Fitting an antibody to a NUMOD4 domain

The binder covers a patch of lysine-rich loops and neighbouring strands on a NUMOD4 domain-containing protein from Clostridium botulinum. The loops present mostly charged and polar side chains, while an adjoining group of aromatic residues offers a more hydrophobic surface.

Target sequence: MNEIWKEIDGFRNIYYISNLGRVLSFKKIKNGKVMQGTIDKDGYMQVGLTNKKGKKFKKKIHRLVTKVFIPNPNNLPQVNHIDGNKLNNNINNL

Starting antibody Fv: VH: EVQLVQSGAEVKKPGESLKISCQAFGYTFTDYDIEWIRQMPGQGLEWIGLIRLVISGKNYNENFKGQATLSADKSSSTAYLQWSSLKASDTAMYFCAREIDGEERNDALDYWGQGTMVTVSS VL: DVVMTQTPLSLPVTPGEPASISCTSGQSLLDSDGDTDLHWYLQKPGQSPKLLIYKASNRASGVPDRFSGSGSGTDFTLKISRVEAEDVGVYFCSQTFYDPETFGQGTKLEIK

Folding the sequences together gives this model.
């Protein structure tokens, strides 16, 4: 499966999300750096993002992948990890 | 020297599609974003979108979502703009442009192609 | 879309005299690093746009020092200290802070 990168809404040209569950930052790095992220209290992978105005956000990677790559016209609030591994945010597992 | 060379002028009918090429010379193609801008006759400039070539990442003007498609062929150092289902109101000069040099990303555009005039008439 | 408003839209200038072009952004363009994503371009007759000023006040490579940019937040100015015949064309300001990127309407500078 080829990795596809798409922009994260609200962070134009700063952060990209891939269909493999990776987040790439171009903040102060011209060719990009993959962000490692952290694990929240519930076991989900999250990343800290900073917008151009300096405001900081915590974003769940599984939510970023599904919002960008999987249509959700009914705006359902939850995403399921098919293999039960909350750290596996490949689109094939969501 | 850095240069962007676009494909030639086109005359189209409403409903037809368009594919414009933009070939880069004189630099490492994948190190710089390519942005696309159009200029309507007697009017200002409209941003269409950009392609971040290091990852082939794309960002589109929401006003043109579903109409414009950006792509690139890295082996020929060529970026492409495709436009589906043209309307007479899409008559414009279409430019590609490269982001300015720097150690960080910057959306200022220091090299522009010569433009591709697209005329859509019935 | 963030509206960029230029004034004047038409600017006849006597050679050797100064010129000033205003650009106003509908929303602040100041980023958290203190940069301002506001750029100026000149489109000479029959040519593609050329970058003059980036990030409000930085001259692009090869741009004469008679061109200067200033401003912060929402109000920006391009100044030409002494206009020359080669300066004729349409000047555009551009913001790249917000999606989509937007341009001012253009200011046509002419020699009178």
């Amino acid at each position: 499966m080829n990795e596809i990168w798409k922009e994260i809404d609200g962070f134009r040209n700063i952060y990209y999300i891939s269909n493999l569950g990776r987040v790439l930052s171009f903040k102060k790095i011209k060719n990009g750096k993959v962000m490692q992220g952290t694990i929240d209290k519930d076991g989900y992978m999250q990343v800290g993002l900073t917008n151009k105005k300096g405001k900081k956000f915590k974003k769940k990677i599984h939510r970023l992948v599904t919002k960008v790559f999987i249509p959700n016209p009914n705006n359902l609030p939850q995403v399921n990890h098919i293999d039960g591994n909350k750290l596996n945010n490949n689109i094939n597992n969501l | 020297e850095v240069q962007l060379v676009q494909s030639g002028a086109e005359v189209k009918k409403p409903g037809e599609s368009l594919k414009i090429s933009c070939q880069a010379f004189g630099y490492t193609f994948t190190d710089y974003d390519i942005e696309w801008i159009r200029q309507m006759p007697g009017q200002g400039l409209e941003w269409i979108g950009l392609i971040r070539l290091v990852i082939s990442g794309k960002n589109y003007n929401e006003n043109f979502k579903g109409q414009a498609t950006l792509s690139a062929d890295k082996s020929s150092s060529t970026a492409y703009l495709q436009w589906s289902s043209l309307k007479a109101s899409d008559t414009a000069m279409y430019f590609c442009a490269r982001e300015i040099d720097g150690e960080e990303r910057n959306d200022a555009l220091d090299y522009w192609g010569q433009g591709t005039m697209v005329t859509v008439s019935s | 879309d963030v509206v960029m408003t230029q004034t004047p839209l038409s600017l006849p200038v006597t050679p050797g005299e100064p010129a000033s072009i205003s650009c106003t952004s509908g929303q602040s363009l100041l980023d958290s690093d203190g940069d301002t994503d506001l750029h100026w371009y000149l489109q000479k007759p029959g040519q593609s746009p050329k970058l003059l000023i980036y990030k409000a006040s930085n001259r692009a490579s090869g741009v004469p020092d008679r061109f200067s940019g200033s401003g912060s937040g929402t109000d920006f100015t391009l100044k030409i200290s002494r206009v020359e015949a080669e300066d004729v064309g349409v000047y555009f300001c551009s913001q790249t802070f917000y999606d989509p990127e937007t341009f001012g309407q253009g200011t046509k500078l002419e020699i009178k």

Numbering runs sequentially along each chain and follows no antibody scheme. All structures and binding outcomes here are computational estimates, and none has been measured.

At the start, the heavy-chain CDR-H2 loop lies against target Trp5, Tyr16 and Phe26, and CDR-H3 reaches target Lys28 and Lys30. The light-chain loops meet target Arg12, Lys52 and Lys53. Each mutant is built on the current lead, initially this design, and compared with it.

1. The first mutant combines heavy-chain V54L + light-chain D99L. Val54 rests on target Phe26, while Asp99 forms a salt bridge with target Arg12 but also sits near the like-charged target Glu7. The pair is predicted to strengthen binding and becomes the current lead. Leu54 reaches target Asn31 as well as Phe26, and Leu99 lies against Arg12 without a salt bridge. Nearby, heavy-chain Asp31 gains a backbone hydrogen bond to target Lys30, and heavy-chain Glu99 loses its salt bridge to that lysine. Fuller packing and relief of charge repulsion may both contribute, but their shares cannot be separated.

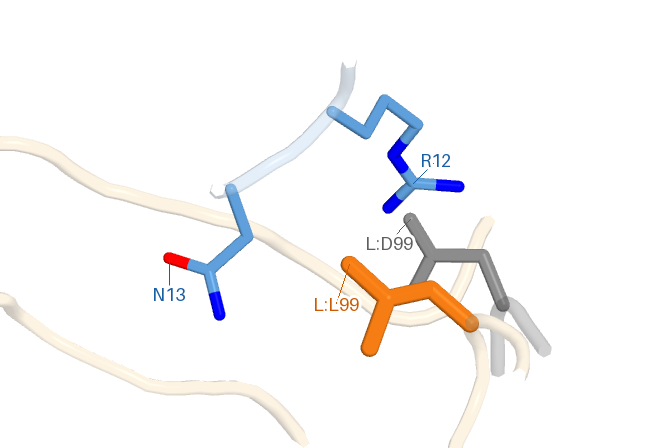
Light-chain D99L near target Arg12 and Asn13, with the old binder overlaid on the new pose: old side chain gray, new one orange, target residues blue. Here and below, any dashes link polar atoms that lie close in one sampled model; the description keeps to bonds found in a majority of the models.

2. Heavy-chain L50T changes a CDR-H2 leucine that only grazes target Asn13. Binding is predicted to weaken sharply, and no reliable pose emerges. So light a contact hardly explains this; the leucine may support the surrounding loops in a way that the smaller, more polar threonine cannot.

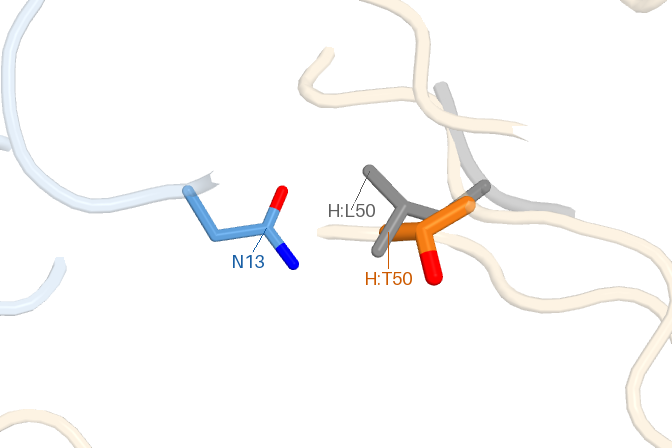
Heavy-chain L50T beside target Asn13.

3. In CDR-L3, light-chain Phe97 leans on target Lys52 and hydrogen-bonds to it through its own backbone. The swap F97L is expected to hurt badly. The mutant cannot be placed with confidence, perhaps because a flat ring supports the lysine's long carbon chain better than a branched side chain does.

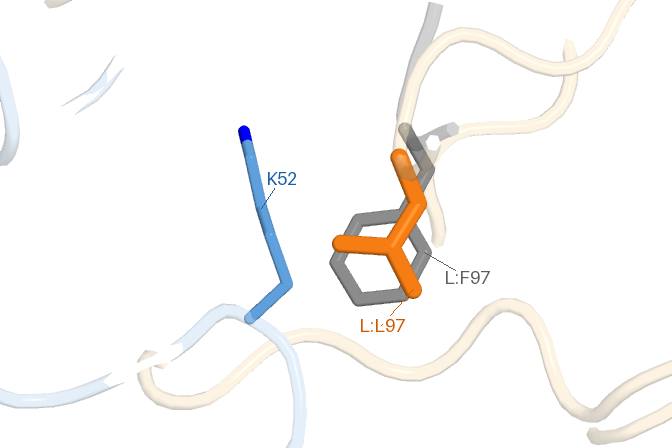
Light-chain F97L next to target Lys52.

4. Heavy-chain G102A adds a methyl group in CDR-H3, where the glycine makes only passing contact with target Lys30. A large loss of binding is predicted. Alanine touches Lys30 just as lightly, so the contacts give no explanation. The loop may need a backbone shape that glycine adopts more easily.

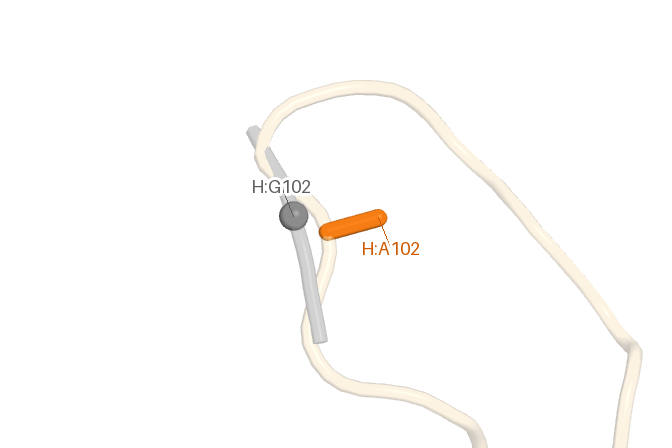
Heavy-chain G102A, with no target residue close enough to be drawn.

5. Heavy-chain Asn59 hydrogen-bonds to target Glu7 and Arg12, and N59E replaces it with a longer, acidic residue. This is predicted to diminish binding greatly, leaving no dependable pose. A neutral amide can both donate and accept hydrogen bonds, whereas glutamate loses the donor and probably repels Glu7.

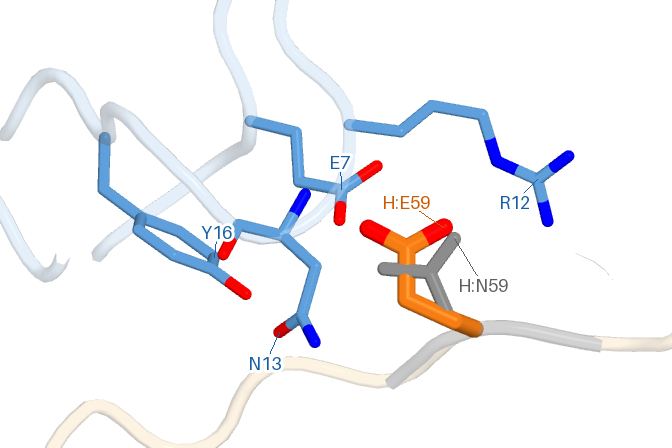
Heavy-chain N59E, overlaid on the earlier design's pose, near target Glu7, Arg12, Asn13 and Tyr16.

6. Heavy-chain D31N removes a charge in CDR-H1, at a residue whose backbone hydrogen-bonds to target Lys30. Predicted binding is essentially unchanged, and the current lead stays. The asparagine keeps the bond, as befits a contact that does not use the side chain.

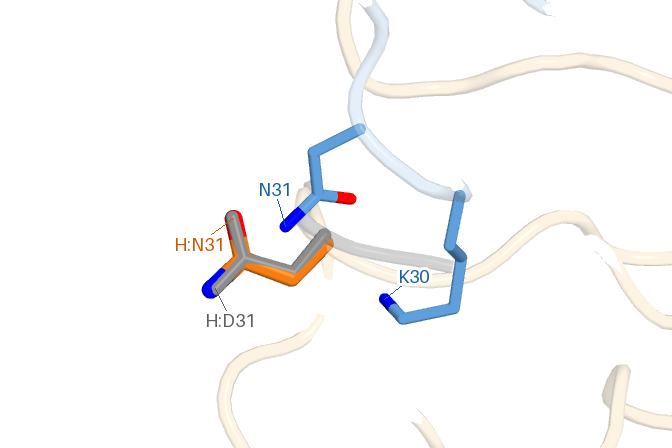
Heavy-chain D31N near target Lys30 and Asn31.

7. Light-chain D33W puts a bulky ring in place of the CDR-L1 aspartate that forms a salt bridge with target Lys27. The swap is expected to hurt. Tryptophan lies against target Ile14, Lys27, Lys28 and Lys52 and makes a backbone hydrogen bond to Lys28. Among these lysines, the broader contact apparently does not repay the lost negative charge.

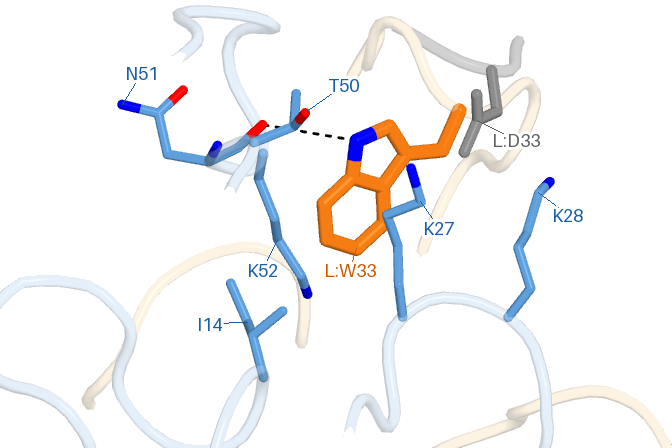
Light-chain D33W among target Ile14, Lys27, Lys28 and Lys52.

8. Heavy-chain R52G + N59G strips two side chains from CDR-H2. Arg52 hydrogen-bonds to target Asn13 and rests on Phe26, while Asn59 bonds to target Glu7 and Arg12. Together the swaps are predicted to weaken binding severely, and the pose becomes uncertain. Lost contacts and a floppier loop are both plausible causes, and neither swap can be blamed alone.

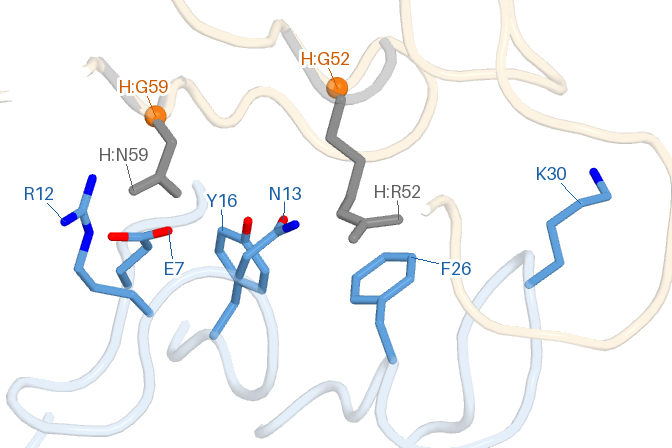
Heavy-chain R52G + N59G, overlaid on the earlier design's pose, with target Glu7, Arg12, Asn13 and Phe26.

9. Heavy-chain L50N + I55Y alters the leucine at the edge of target Asn13 and the isoleucine nestled against target Trp5, Tyr16 and Phe26. The prediction is far weaker binding, with no trustworthy pose. Tyrosine may crowd the aromatic patch, but the polar swap at position 50 could be enough by itself, given mutant 2.

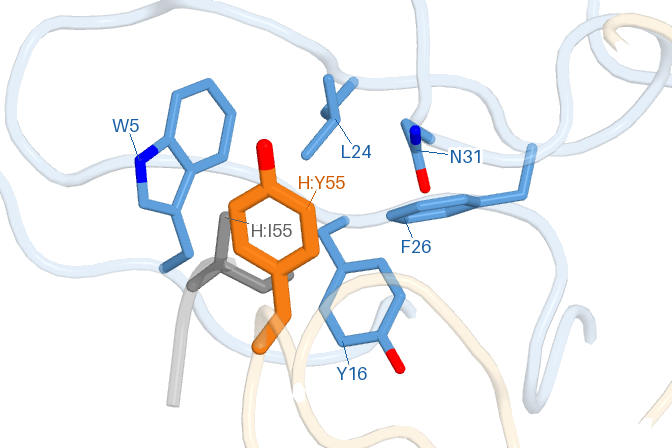
Heavy-chain I55Y facing target Trp5, Tyr16, Leu24 and Phe26.

10. Heavy-chain L50T + light-chain L99T turns two leucines into threonines; the first brushes target Asn13 and the second lies along target Arg12. This is expected to hurt greatly, and no convincing pose is found. Since L50T alone is already very damaging in the predictions, the mutant says little about light-chain position 99.

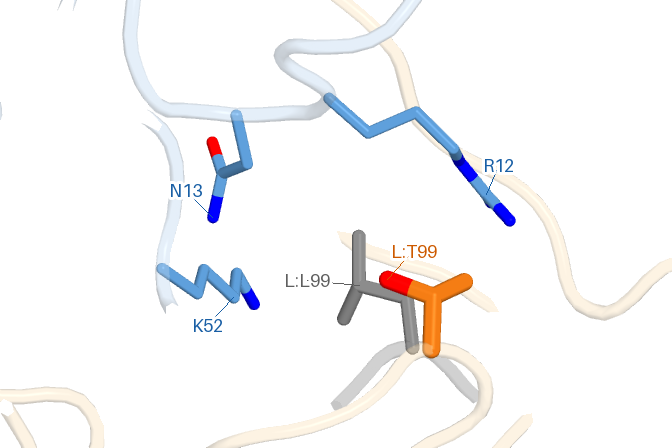
Light-chain L99T, overlaid on the earlier design's pose, near target Arg12, Asn13 and Lys52.

11. Heavy-chain I55V + R105A shortens two side chains. Ile55 sits on the target's aromatic patch. Arg105, in CDR-H3, hydrogen-bonds to the backbone of target Asn13, Phe26 and Lys28 and lies against Asn13, Lys27 and Lys28. Predicted binding falls steeply, with no secure placement on the target. Losing the arginine's long reach is a likely cause, though the valine may contribute.

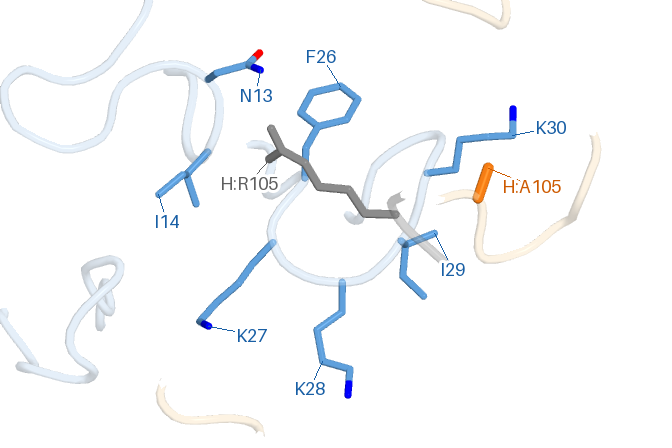
Heavy-chain R105A, overlaid on the earlier design's pose, with target Asn13, Phe26, Lys27 and Lys28.

12. Light-chain F97Q exchanges the ring resting on target Lys52 for a polar amide. It is predicted to diminish binding drastically, and the pose is unresolved. Glutamine, like leucine, lacks an aromatic face, which strengthens the inference that the ring matters.

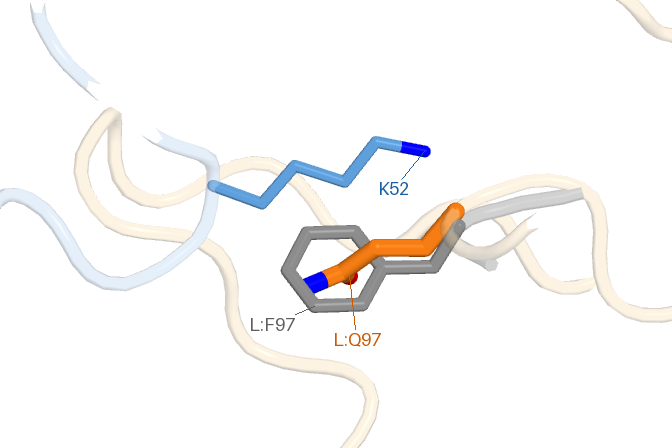
Light-chain F97Q, overlaid on the earlier design's pose, beside target Lys52.

13. Light-chain Tyr98 lies against target Lys53 and hydrogen-bonds to it; Y98D substitutes a short acid. The swap is predicted to boost binding, and this mutant becomes the current lead. Asp98 makes no lasting target contact. Instead, light-chain Phe97 now reaches Lys53 while giving up its backbone bond to Lys52, and light-chain Ser32 gains a hydrogen bond to the backbone of target Asn51. The gain may come from this resettling, or from longer-range attraction between the acid and the lysines.

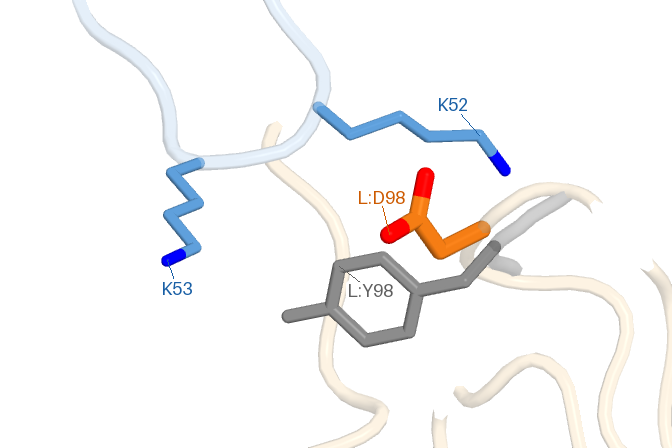
Light-chain Y98D near target Lys52 and Lys53.

14. Light-chain F97Y adds a hydroxyl to the ring that now touches both target Lys52 and Lys53. It is expected neither to help nor to hurt appreciably, so the current lead stays. Tyr97 contacts only Lys52, and light-chain Thr96 loses its backbone bond to that lysine. Keeping an aromatic ring against Lys52 seems to be enough.

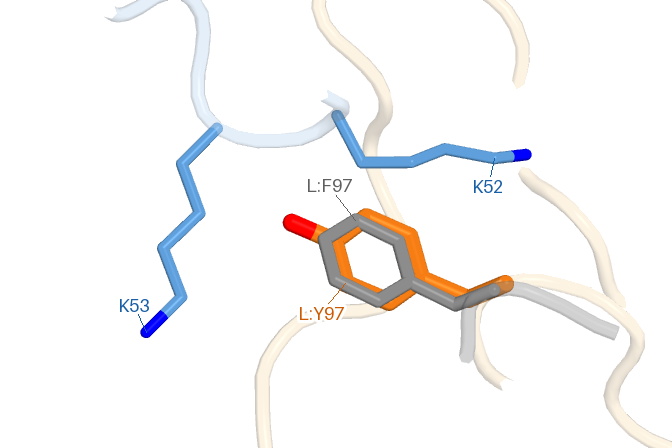
Light-chain F97Y with target Lys52 and Lys53.

15. Heavy-chain L54V + light-chain F97L changes the leucine on target Phe26 and Asn31 and the phenylalanine on target Lys52 and Lys53. The combination is predicted to weaken binding. Val54 keeps only Phe26 and Leu97 only Lys52, while heavy-chain Arg105 comes close to the like-charged Lys52. The missing ring, the shorter reach and the repulsion could each play a part. The drop is milder than in mutant 3, so the cost of F97L may depend on the rest of the design.

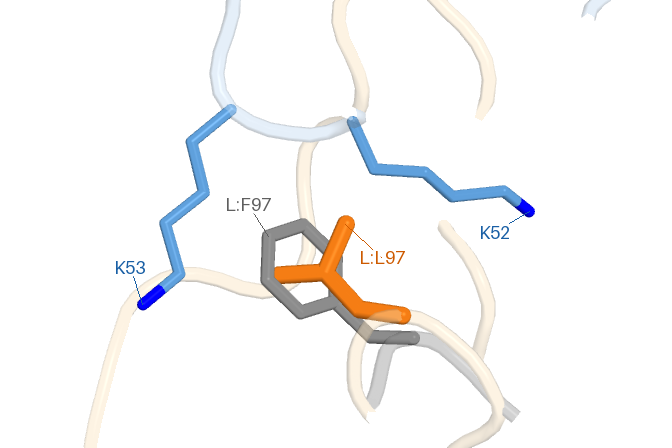
Light-chain F97L with target Lys52 and Lys53.

16. Heavy-chain D31Y places a large aromatic residue where the backbone bonds to target Lys30. Little changes in predicted binding, and the swap is not kept. The bond survives, as it does with asparagine, suggesting that the side chain here matters little.

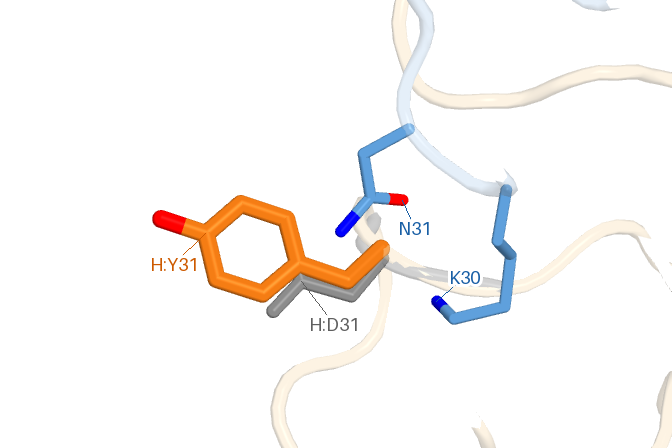
Heavy-chain D31Y near target Lys30 and Asn31.

17. Heavy-chain D33Y + G57Y introduces tyrosines at positions that just skim target Asn13 and Tyr16, respectively. The pair is expected to hurt. Tyr33 finds no steady partner, while Tyr57 lies against target Lys6, Glu7 and Tyr16. Heavy-chain Glu99 regains its salt bridge with target Lys30, among other gains, but heavy-chain Asn59 loses its bond to Arg12, Leu50 leaves Asn13, and Asp31 loses its bond to Lys30. The added bulk may displace contacts worth more than those it creates.

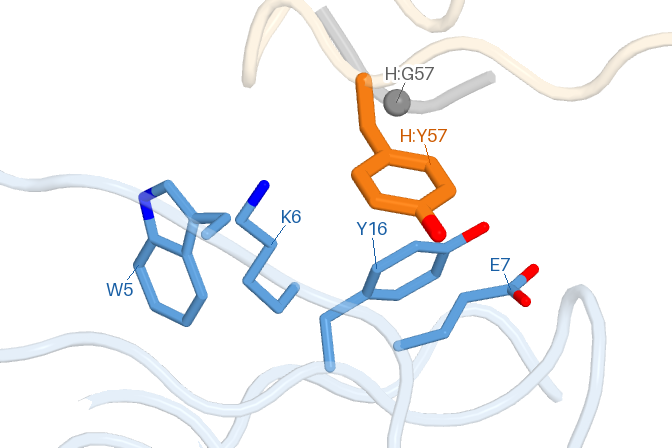
Heavy-chain G57Y against target Trp5, Lys6, Glu7 and Tyr16.

The best design overall is mutant 13, which carries heavy-chain V54L and light-chain Y98D + D99L. It is predicted to bind far more strongly than the starting antibody, although its modelled interface is only moderately certain.

Final sequence: VH: EVQLVQSGAEVKKPGESLKISCQAFGYTFTDYDIEWIRQMPGQGLEWIGLIRLLISGKNYNENFKGQATLSADKSSSTAYLQWSSLKASDTAMYFCAREIDGEERNDALDYWGQGTMVTVSS VL: DVVMTQTPLSLPVTPGEPASISCTSGQSLLDSDGDTDLHWYLQKPGQSPKLLIYKASNRASGVPDRFSGSGSGTDFTLKISRVEAEDVGVYFCSQTFDLPETFGQGTKLEIK

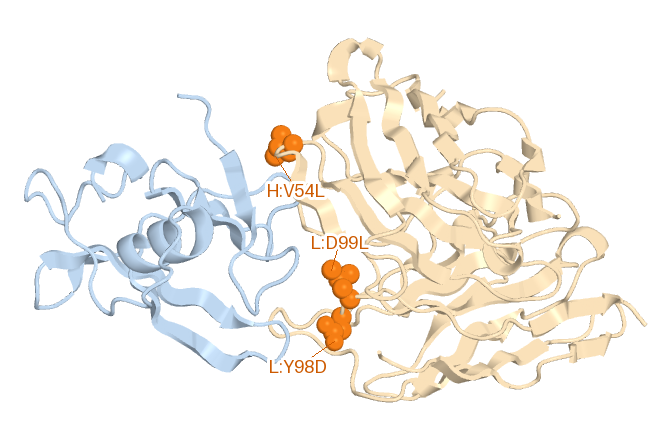
The final complex, with the target pale blue, the binder pale orange and the side chains that differ from the start as orange spheres.

On the heavy-chain side, the predictions favor aliphatic residues, Leu54 and Ile55, over the target's Trp5, Tyr16 and Phe26 patch, and a neutral Asn59 between target Glu7 and Arg12. Arg52 and Arg105 supply long side chains that hydrogen-bond around target Asn13 and Phe26, although they, like Leu54 and Ile55, are tested only in combinations. Leu50 and Gly102 are best kept despite their slight contact, while position 31 tolerates varied side chains.

On the light-chain side, the predictions favor acids toward the lysine-rich loops: Asp33 at target Lys27, the untested Asp37 at Lys52, and Asp98 in place of tyrosine. Position 97 calls for an aromatic ring against Lys52, and leucine at 99 suits the stretch beside Arg12. They argue against acids close to target Glu7, small polar residues at heavy-chain 50, and bulky rings that add contact at the expense of a salt bridge or established hydrogen bonds.